# Mutational analysis of an antibody Fv against a bacterial cytotoxin

The target was a bacterial cytotoxin, or one domain of it: MEFIFTDRFKKSYKKLSKDEQKALHKKLSLMSRNTHHPSLRTKKVQGTNDIFECSVSMSIRMTWKYDRESIVLRVVGKHDEVLKNP

The starting antibody Fv was: VH: QVQLVQSGAEVKKPGASVKVSCKASGYTLDFDEISWVRQAPGQGIEWMGWIIPDEDYTNYAQKVQGRVTMTTDRSTSTAYMDLRSLRSDDTAVYYCARVYLNFPVTSTSYIIIDVWGQGTTVTVSS VL: DVVMTQSPLSLPVTLGQPASISCRSSQSFSGRSSKSNLNWFQQRPGQSPRRLIYKVSSRDSGVPDRFSGSGSGTDFTLKISRVEAEDVGFYYCMQSNPNSETFGGGTKVEIK

Predicted starting complex, target first:
């Protein structure tokens, strides 16, 4: 599947440390083949119809949605910040 | 500068096994997917499987399922393809290839094979 | 299983003339961009495959302008506007499926 990087996602990505960016790239590799790979711990964001979250690291989450065969990446960051506006 | 360097040619008898190595040079094999394909003499390209190194997460083509194992060694930046119970129709040039996730300036990513190994000839004959 | 069908299988061409290679997929995997992960590779005699085109129509770095890709859905085309001697070899389409890759059977381009 292809990824679509929103402007919001790009801005939040730039705030990540180098180690956090590397952790994200590892998760994107898995997601390209299986958005439900066990290490992602993918789940639907409560209170939404179509927004999903997954674990990037212990404290870092990202959110996304499907658009046909595309994965639209919405935001990445600390758990509480991400879930405030997923 | 990014290269995939494969192990040398092998001659095997039917029933034997072969393990082909694919060493990353100019980058570290960490999480980029490696795809394995083969090309029998005078034939087209046949996909064999892929591996994502971080988790050793694999998927194999049905034709080789049960006979192939793909692994990585992160300490040496090397991917391996082990094909068992060899038959004469396994005679081919085997290629590893990096599947690259472009993490772009643009709004859309792409996932495509961007670097190929030089190939490893495996000959299976009685 | 996804099947990629190329035609023609053999394409003899006169130097300086155009060439056209067709590729058809049994299944389409289109994203938001409405373009498939459809790629074209060139394999010169005795060499590893080389990427020419990705995402249907995007040329790889260092690929001459005479190569162009087009198509949508299940039908795709590689065109060489003016064939040169160095263009001899095999051409393969490849679709990236969700869990696999599928190559076309190949097209041999040769000078007649």

The site comprised a target strand (E2 to F5), helical surfaces including Y13 and K22 to R33, and nearby residues such as N34, H37 and D67 to S70. Antibody residues are marked HC (heavy chain) or LC (light chain) and numbered sequentially along each chain; unmarked residues belong to the target. All structures and outcomes came from computation, and none was measured experimentally.

## HC W50Y and HC I52L

Against the target, this variant was predicted to perform far worse than the starting design. HC W50 had packed against R33, and HC I52 against S29, L30 and R33. No reliable pose emerged, so the cause remained unresolved.

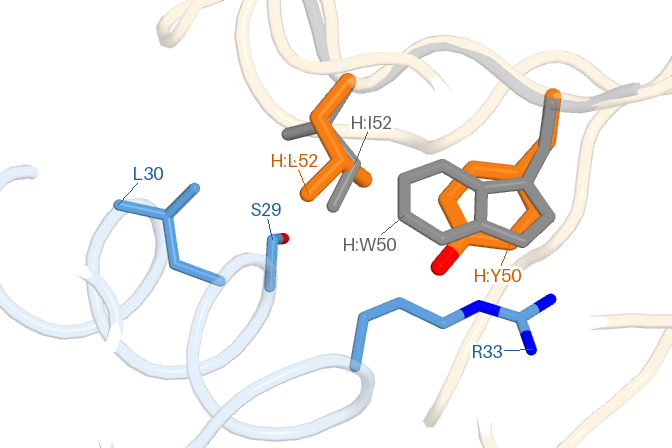
HC W50Y and HC I52L overlaid on the earlier pose, with old side chains gray, new ones orange, and target S29, L30 and R33 blue. Dashes in these pictures mark polar contacts in a single prediction; the description keeps to bonds found in a majority of the models.

## HC V105L and LC F29Y

Once these mutations were adopted, the Fv was predicted to bind more tightly, and it became the working design. HC L105 kept the backbone hydrogen bond to K10, while LC Y29, like the phenylalanine, only grazed E69. These unchanged contacts did not explain the gain.

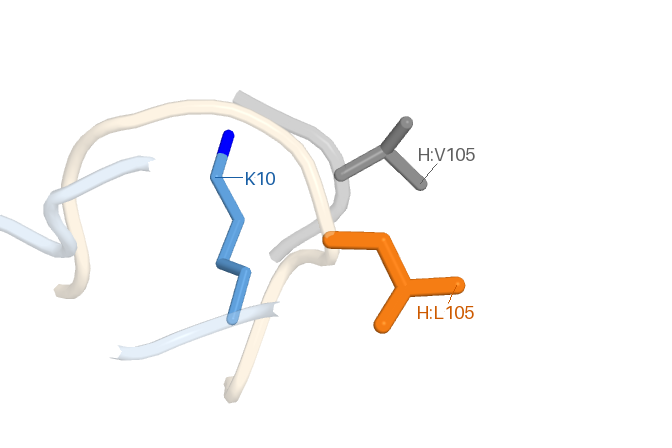
HC V105L beside target K10.

## HC S107K, LC R32L and LC P98A

On first assessment, these mutations seemed to hurt predicted binding and were discarded. LC L32 still packed against I4 but lost the arginine's salt bridge with D67 and backbone hydrogen bond to S70. This was the likeliest cost, since the other two positions kept their backbone bonds.

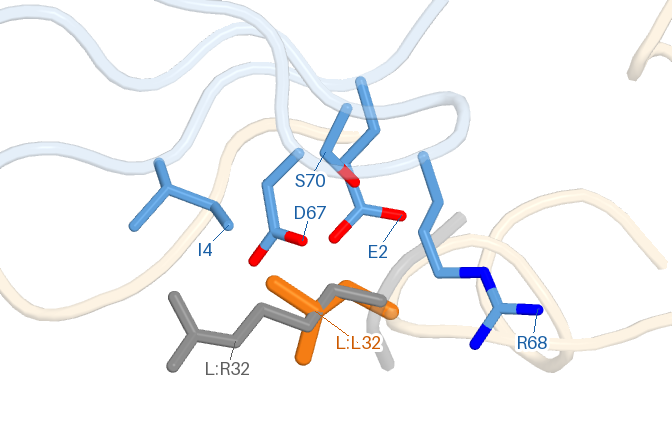
LC R32L with target E2, I4, D67 and S70.

## HC F31Y, HC Y57W and LC S33Y

Judged against the working design, this set conferred greatly diminished binding in the model. Hydrogen bonds disappeared at all three positions: HC 31 to S29, HC 57 to N34, and LC 33 to E2. The larger rings all packed against the target, but apparently could not compensate for those polar contacts.

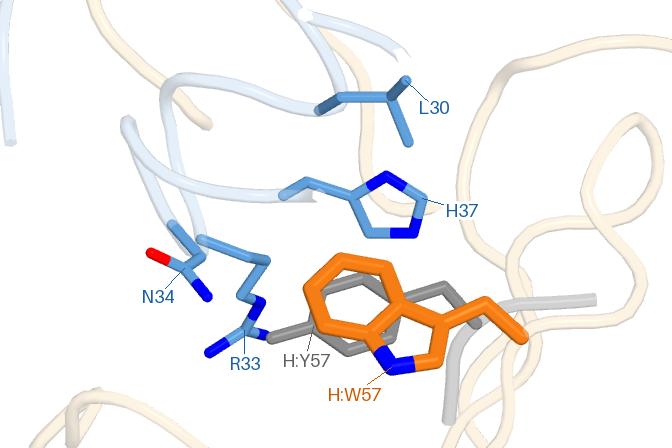
HC Y57W with target L30, R33, N34 and H37.

## HC I52F, HC I111F and LC G31A

Under these mutations, predicted affinity fell sharply. HC F52 added contact with S29, and HC F111 packed against S32 and R33, where isoleucine had only brushed S32. LC A31 lost the glycine's marginal contacts. The added packing did not explain the decline, although two new rings may have crowded R33.

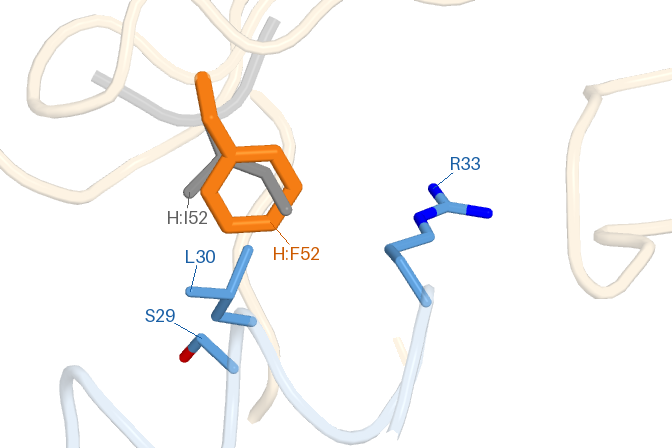
HC I52F with target S29, L30 and R33.

## LC S30N, LC S36K and LC N97W

Owing to these mutations, the modelled interaction was undermined. LC K36 lost the serine's hydrogen bond to E2 and formed no steady salt bridge, despite its complementary charge. LC N30 lost a faint contact with E69, while LC W97 retained the backbone bond to R33. The lost E2 bond was a plausible cause.

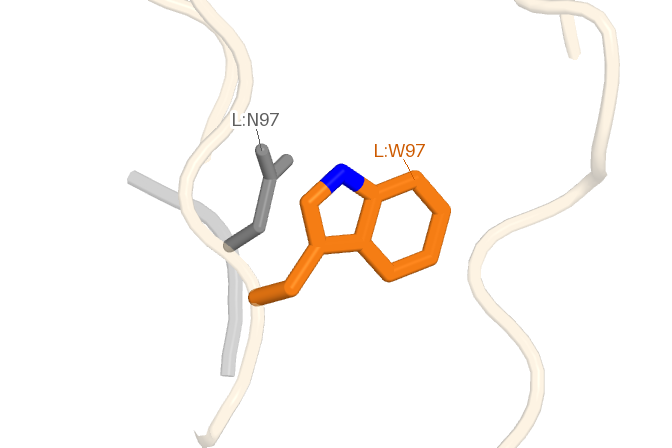
LC N97W, with no target residue near enough to be drawn.

## HC L101D, LC S33T and LC N97R

Against the target, this form was predicted to perform far worse than the working design. HC L101 had rested on F3 and L28, while LC S33 and LC N97 had bonded to E2 and R33, respectively. The variant could not be placed confidently. Burying a carboxylate against hydrophobic residues would be costly, though that mutation was not tested alone.

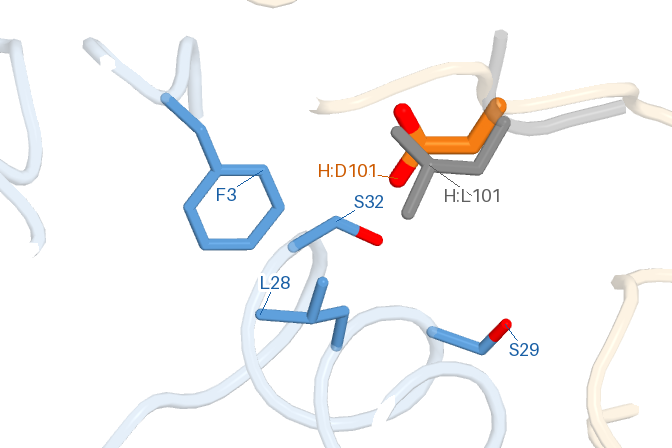
HC L101D overlaid on the earlier pose, with target F3, L28, S29 and S32.

## HC D56G, HC S109A and HC I111L

With these mutations in place, the Fv was expected to bind more tightly, and all three were carried forward. HC A109 gave up the serine's side-chain hydrogen bond but kept its main-chain pairing with F3 and its packing against F3 and F5, a surface suited to a methyl group. HC L111 turned a glancing contact into packing against S32 and R33. HC 56 made no steady contact in either form. Elsewhere, LC K55 gained a salt bridge with E2 and HC L105 lost its bond to K10.

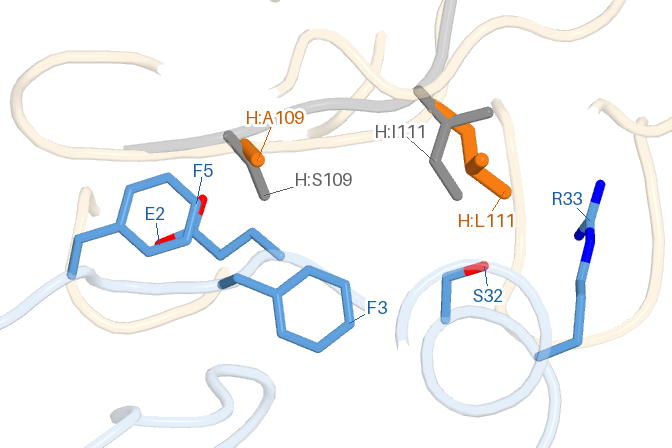
HC S109A and HC I111L with target F3, F5, S32 and R33.

## HC Y57M, HC S107I and LC S33Y

At first inspection, this combination seemed to hurt predicted binding severely. HC M57 still packed against N34 and H37 but lost the hydrogen bond to N34, while LC Y33 exchanged its bonds to E2 for contact with I4. HC I107 preserved the backbone pairing with F5. The same polar losses had accompanied HC Y57W with LC S33Y, suggesting that at least one mattered.

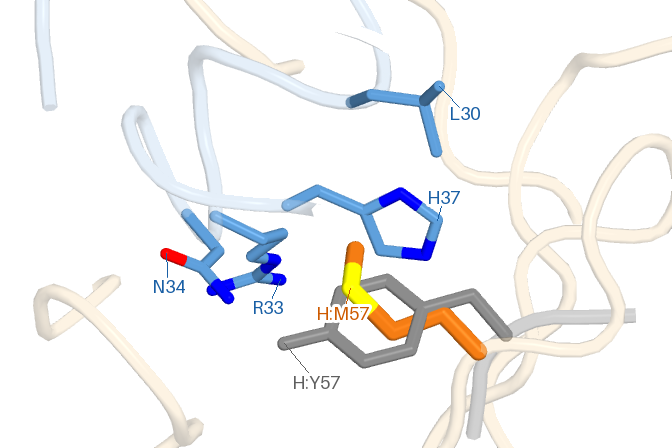
HC Y57M with target L30, R33, N34 and H37.

## HC F31L, HC S107G and LC S30L

Relative to the working design, these mutations conferred diminished predicted binding. HC L31 lost contact with H25 but gained a backbone bond to S29, and LC L30 remained peripheral. HC G107 still paired with F5, although glycine may have loosened the loop. The contacts identified no single cause.

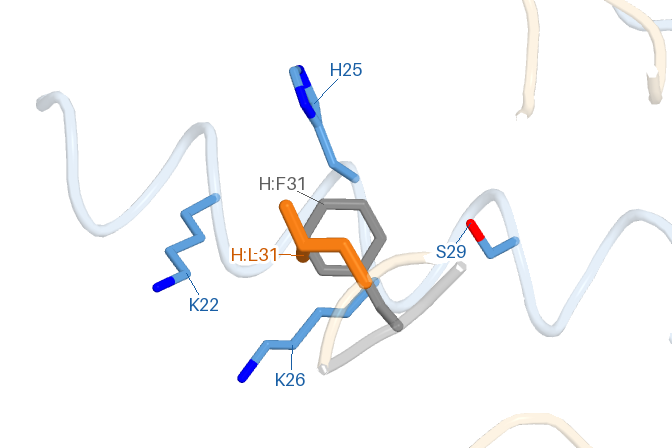
HC F31L with target K22, H25, K26 and S29.

## HC D30S, HC F31Y and HC L101R

Under this set, computed affinity dropped steeply. HC S30 lost the salt bridge with K22, and HC Y31 retained only its K26 contact. HC R101 abandoned F3 and L28, bonding to S32 with its positive charge near R33. Backbone pairing with F3 and F5 also disappeared, suggesting that the arginine had displaced CDR-H3.

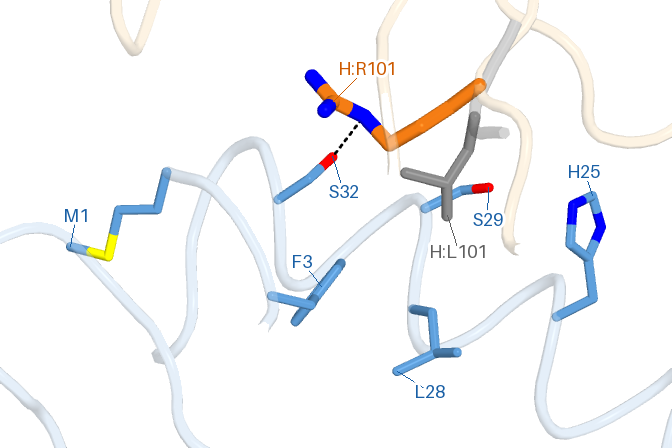
HC L101R with target F3, L28 and S32.

## HC L101F and HC P104G

As a result of this pair, the predicted interaction was weakened. HC F101 kept F3 but exchanged L28 for S32, and HC A109 stopped packing against F3. HC G104 grazed F5 where proline had grazed Y13. The ring may have fitted poorly, or glycine may have made the loop too flexible.

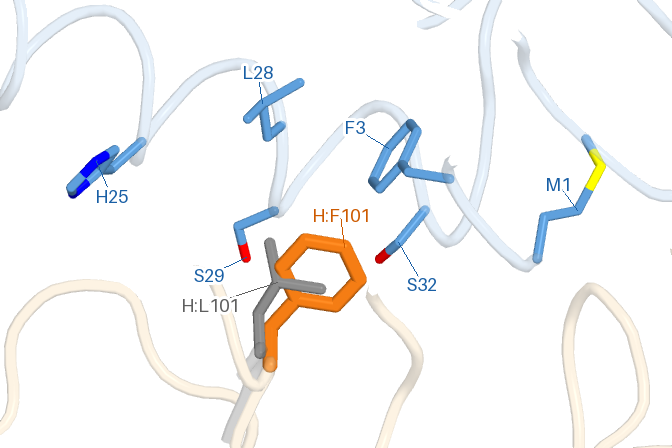
HC L101F with target F3, L28 and S32.

## HC E55W, HC A109W and LC S34E

In the model, this form performed far worse against the target than the working design. HC W55 left H37 and spread across K26, K27, L30 and S39. HC W109 kept the alanine's contacts with F3 and F5, and LC 34 remained unengaged. The contacts offered little explanation, although tryptophan may have strained the strand pairing.

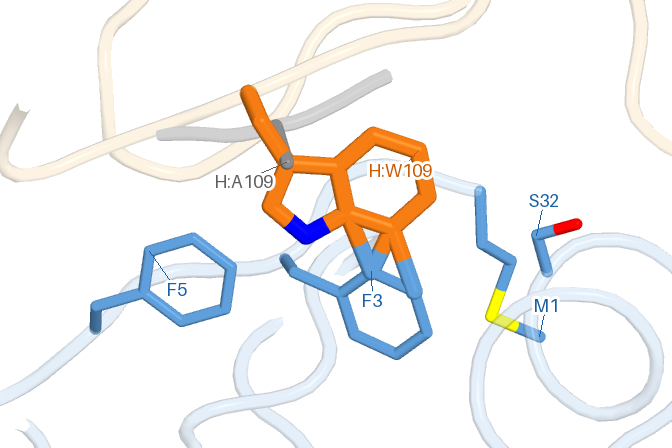
HC A109W with target M1, F3, F5 and S32.

## HC L101M and HC F103M

Once both methionines were introduced, the Fv was predicted to bind more loosely. HC M101 still contacted F3 and L28, while HC M103 kept F5 and L28 but exchanged Y13 for H25. Flexible side chains probably matched this aromatic patch less well than leucine and phenylalanine.

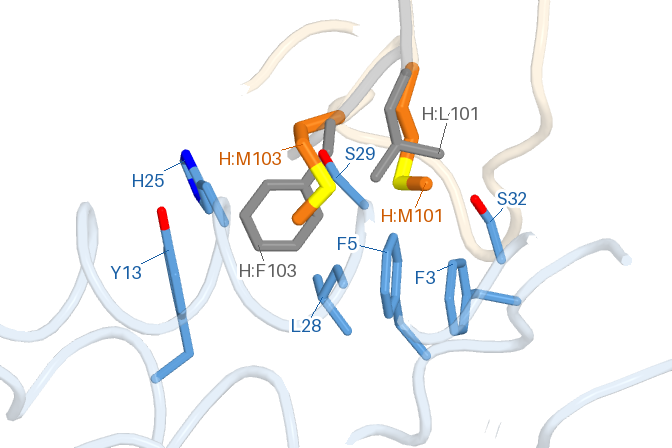
HC L101M and HC F103M with target F3, F5, Y13, H25 and L28.

## HC F31L, HC E33Q and LC S30Q

On first evaluation, these mutations seemed to help predicted binding, and they entered the working design. HC Q33 replaced a salt bridge to R33 with hydrogen bonds to S29, S32 and R33, and HC E55 gained one to S39. HC L31 retained K22, H25 and K26, while LC Q30 stayed marginal. An amide can both donate and accept hydrogen bonds, making HC E33Q a plausible, though not isolated, source of the gain.

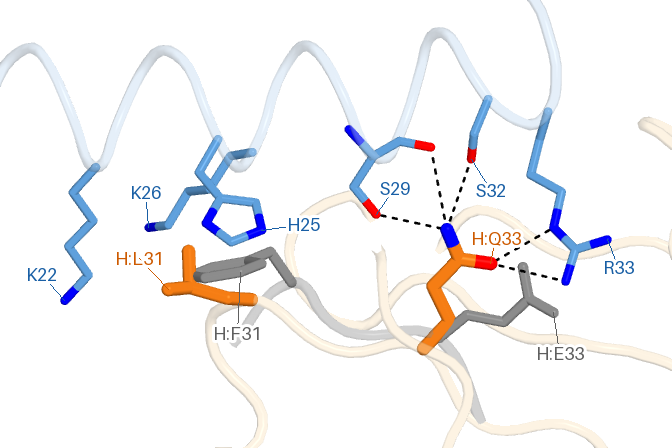
HC F31L and HC E33Q with target K22, H25, K26, S29, S32 and R33.

## HC I52Q, HC D54Y and LC K55M

Judged against the working design, this variant showed diminished predicted binding. HC Y54 lost the salt bridge with K26, and LC M55 lost that with E2. HC Q52 gained a hydrogen bond to S29 but no longer packed against R33. Reduced charge complementarity probably outweighed the new bond.

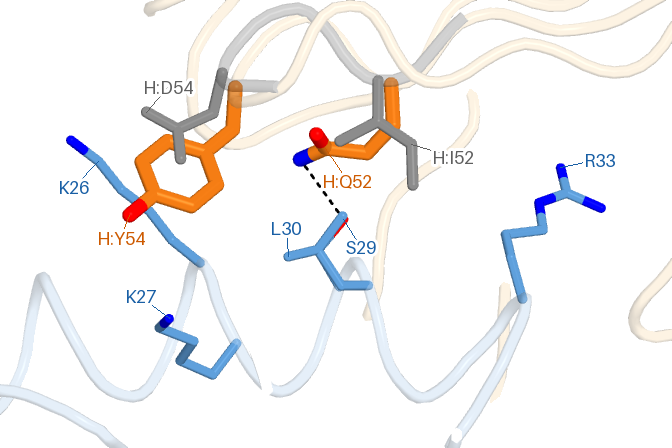
HC I52Q and HC D54Y with target K26, S29, L30 and R33.

## The final design and the preferences of the site

The best design combined HC F31L, HC E33Q, HC D56G, HC V105L, HC S109A, HC I111L, LC F29Y and LC S30Q. It was predicted to bind far better than the starting Fv, through a confidently modelled interface.

Its sequence was: VH: QVQLVQSGAEVKKPGASVKVSCKASGYTLDLDQISWVRQAPGQGIEWMGWIIPDEGYTNYAQKVQGRVTMTTDRSTSTAYMDLRSLRSDDTAVYYCARVYLNFPLTSTAYLIIDVWGQGTTVTVSS VL: DVVMTQSPLSLPVTLGQPASISCRSSQSYQGRSSKSNLNWFQQRPGQSPRRLIYKVSSRDSGVPDRFSGSGSGTDFTLKISRVEAEDVGFYYCMQSNPNSETFGGGTKVEIK

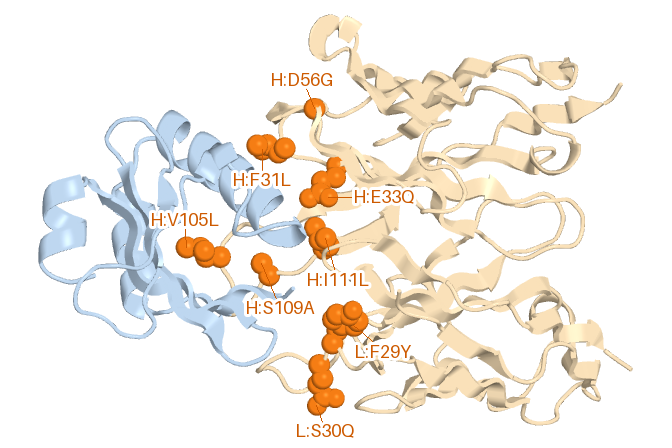
The final complex, with the target pale blue, the Fv pale orange and mutated side chains as orange spheres.

The predictions favored a CDR-H3 that paired with the target strand through the backbones of HC 107 and a small HC 109, while HC L101, HC F103 and HC L105 covered F3, F5, Y13 and L28. Around R33, they favored an amide at HC 33, tryptophan at HC 50, and aliphatic residues at HC 52 and HC 111. Polar partners completed the interface: HC D30 and HC D54 for K22 and K26, HC Y57 for N34, LC E101 for R33, LC R32 for D67, and LC S33 and LC K55 for E2.

The predictions disfavored variants that put charge at HC 101, added aromatic bulk at HC 52, HC 109 or HC 111, or traded polar partners for packing. Because mutations always came in groups, these positional preferences remained inferences.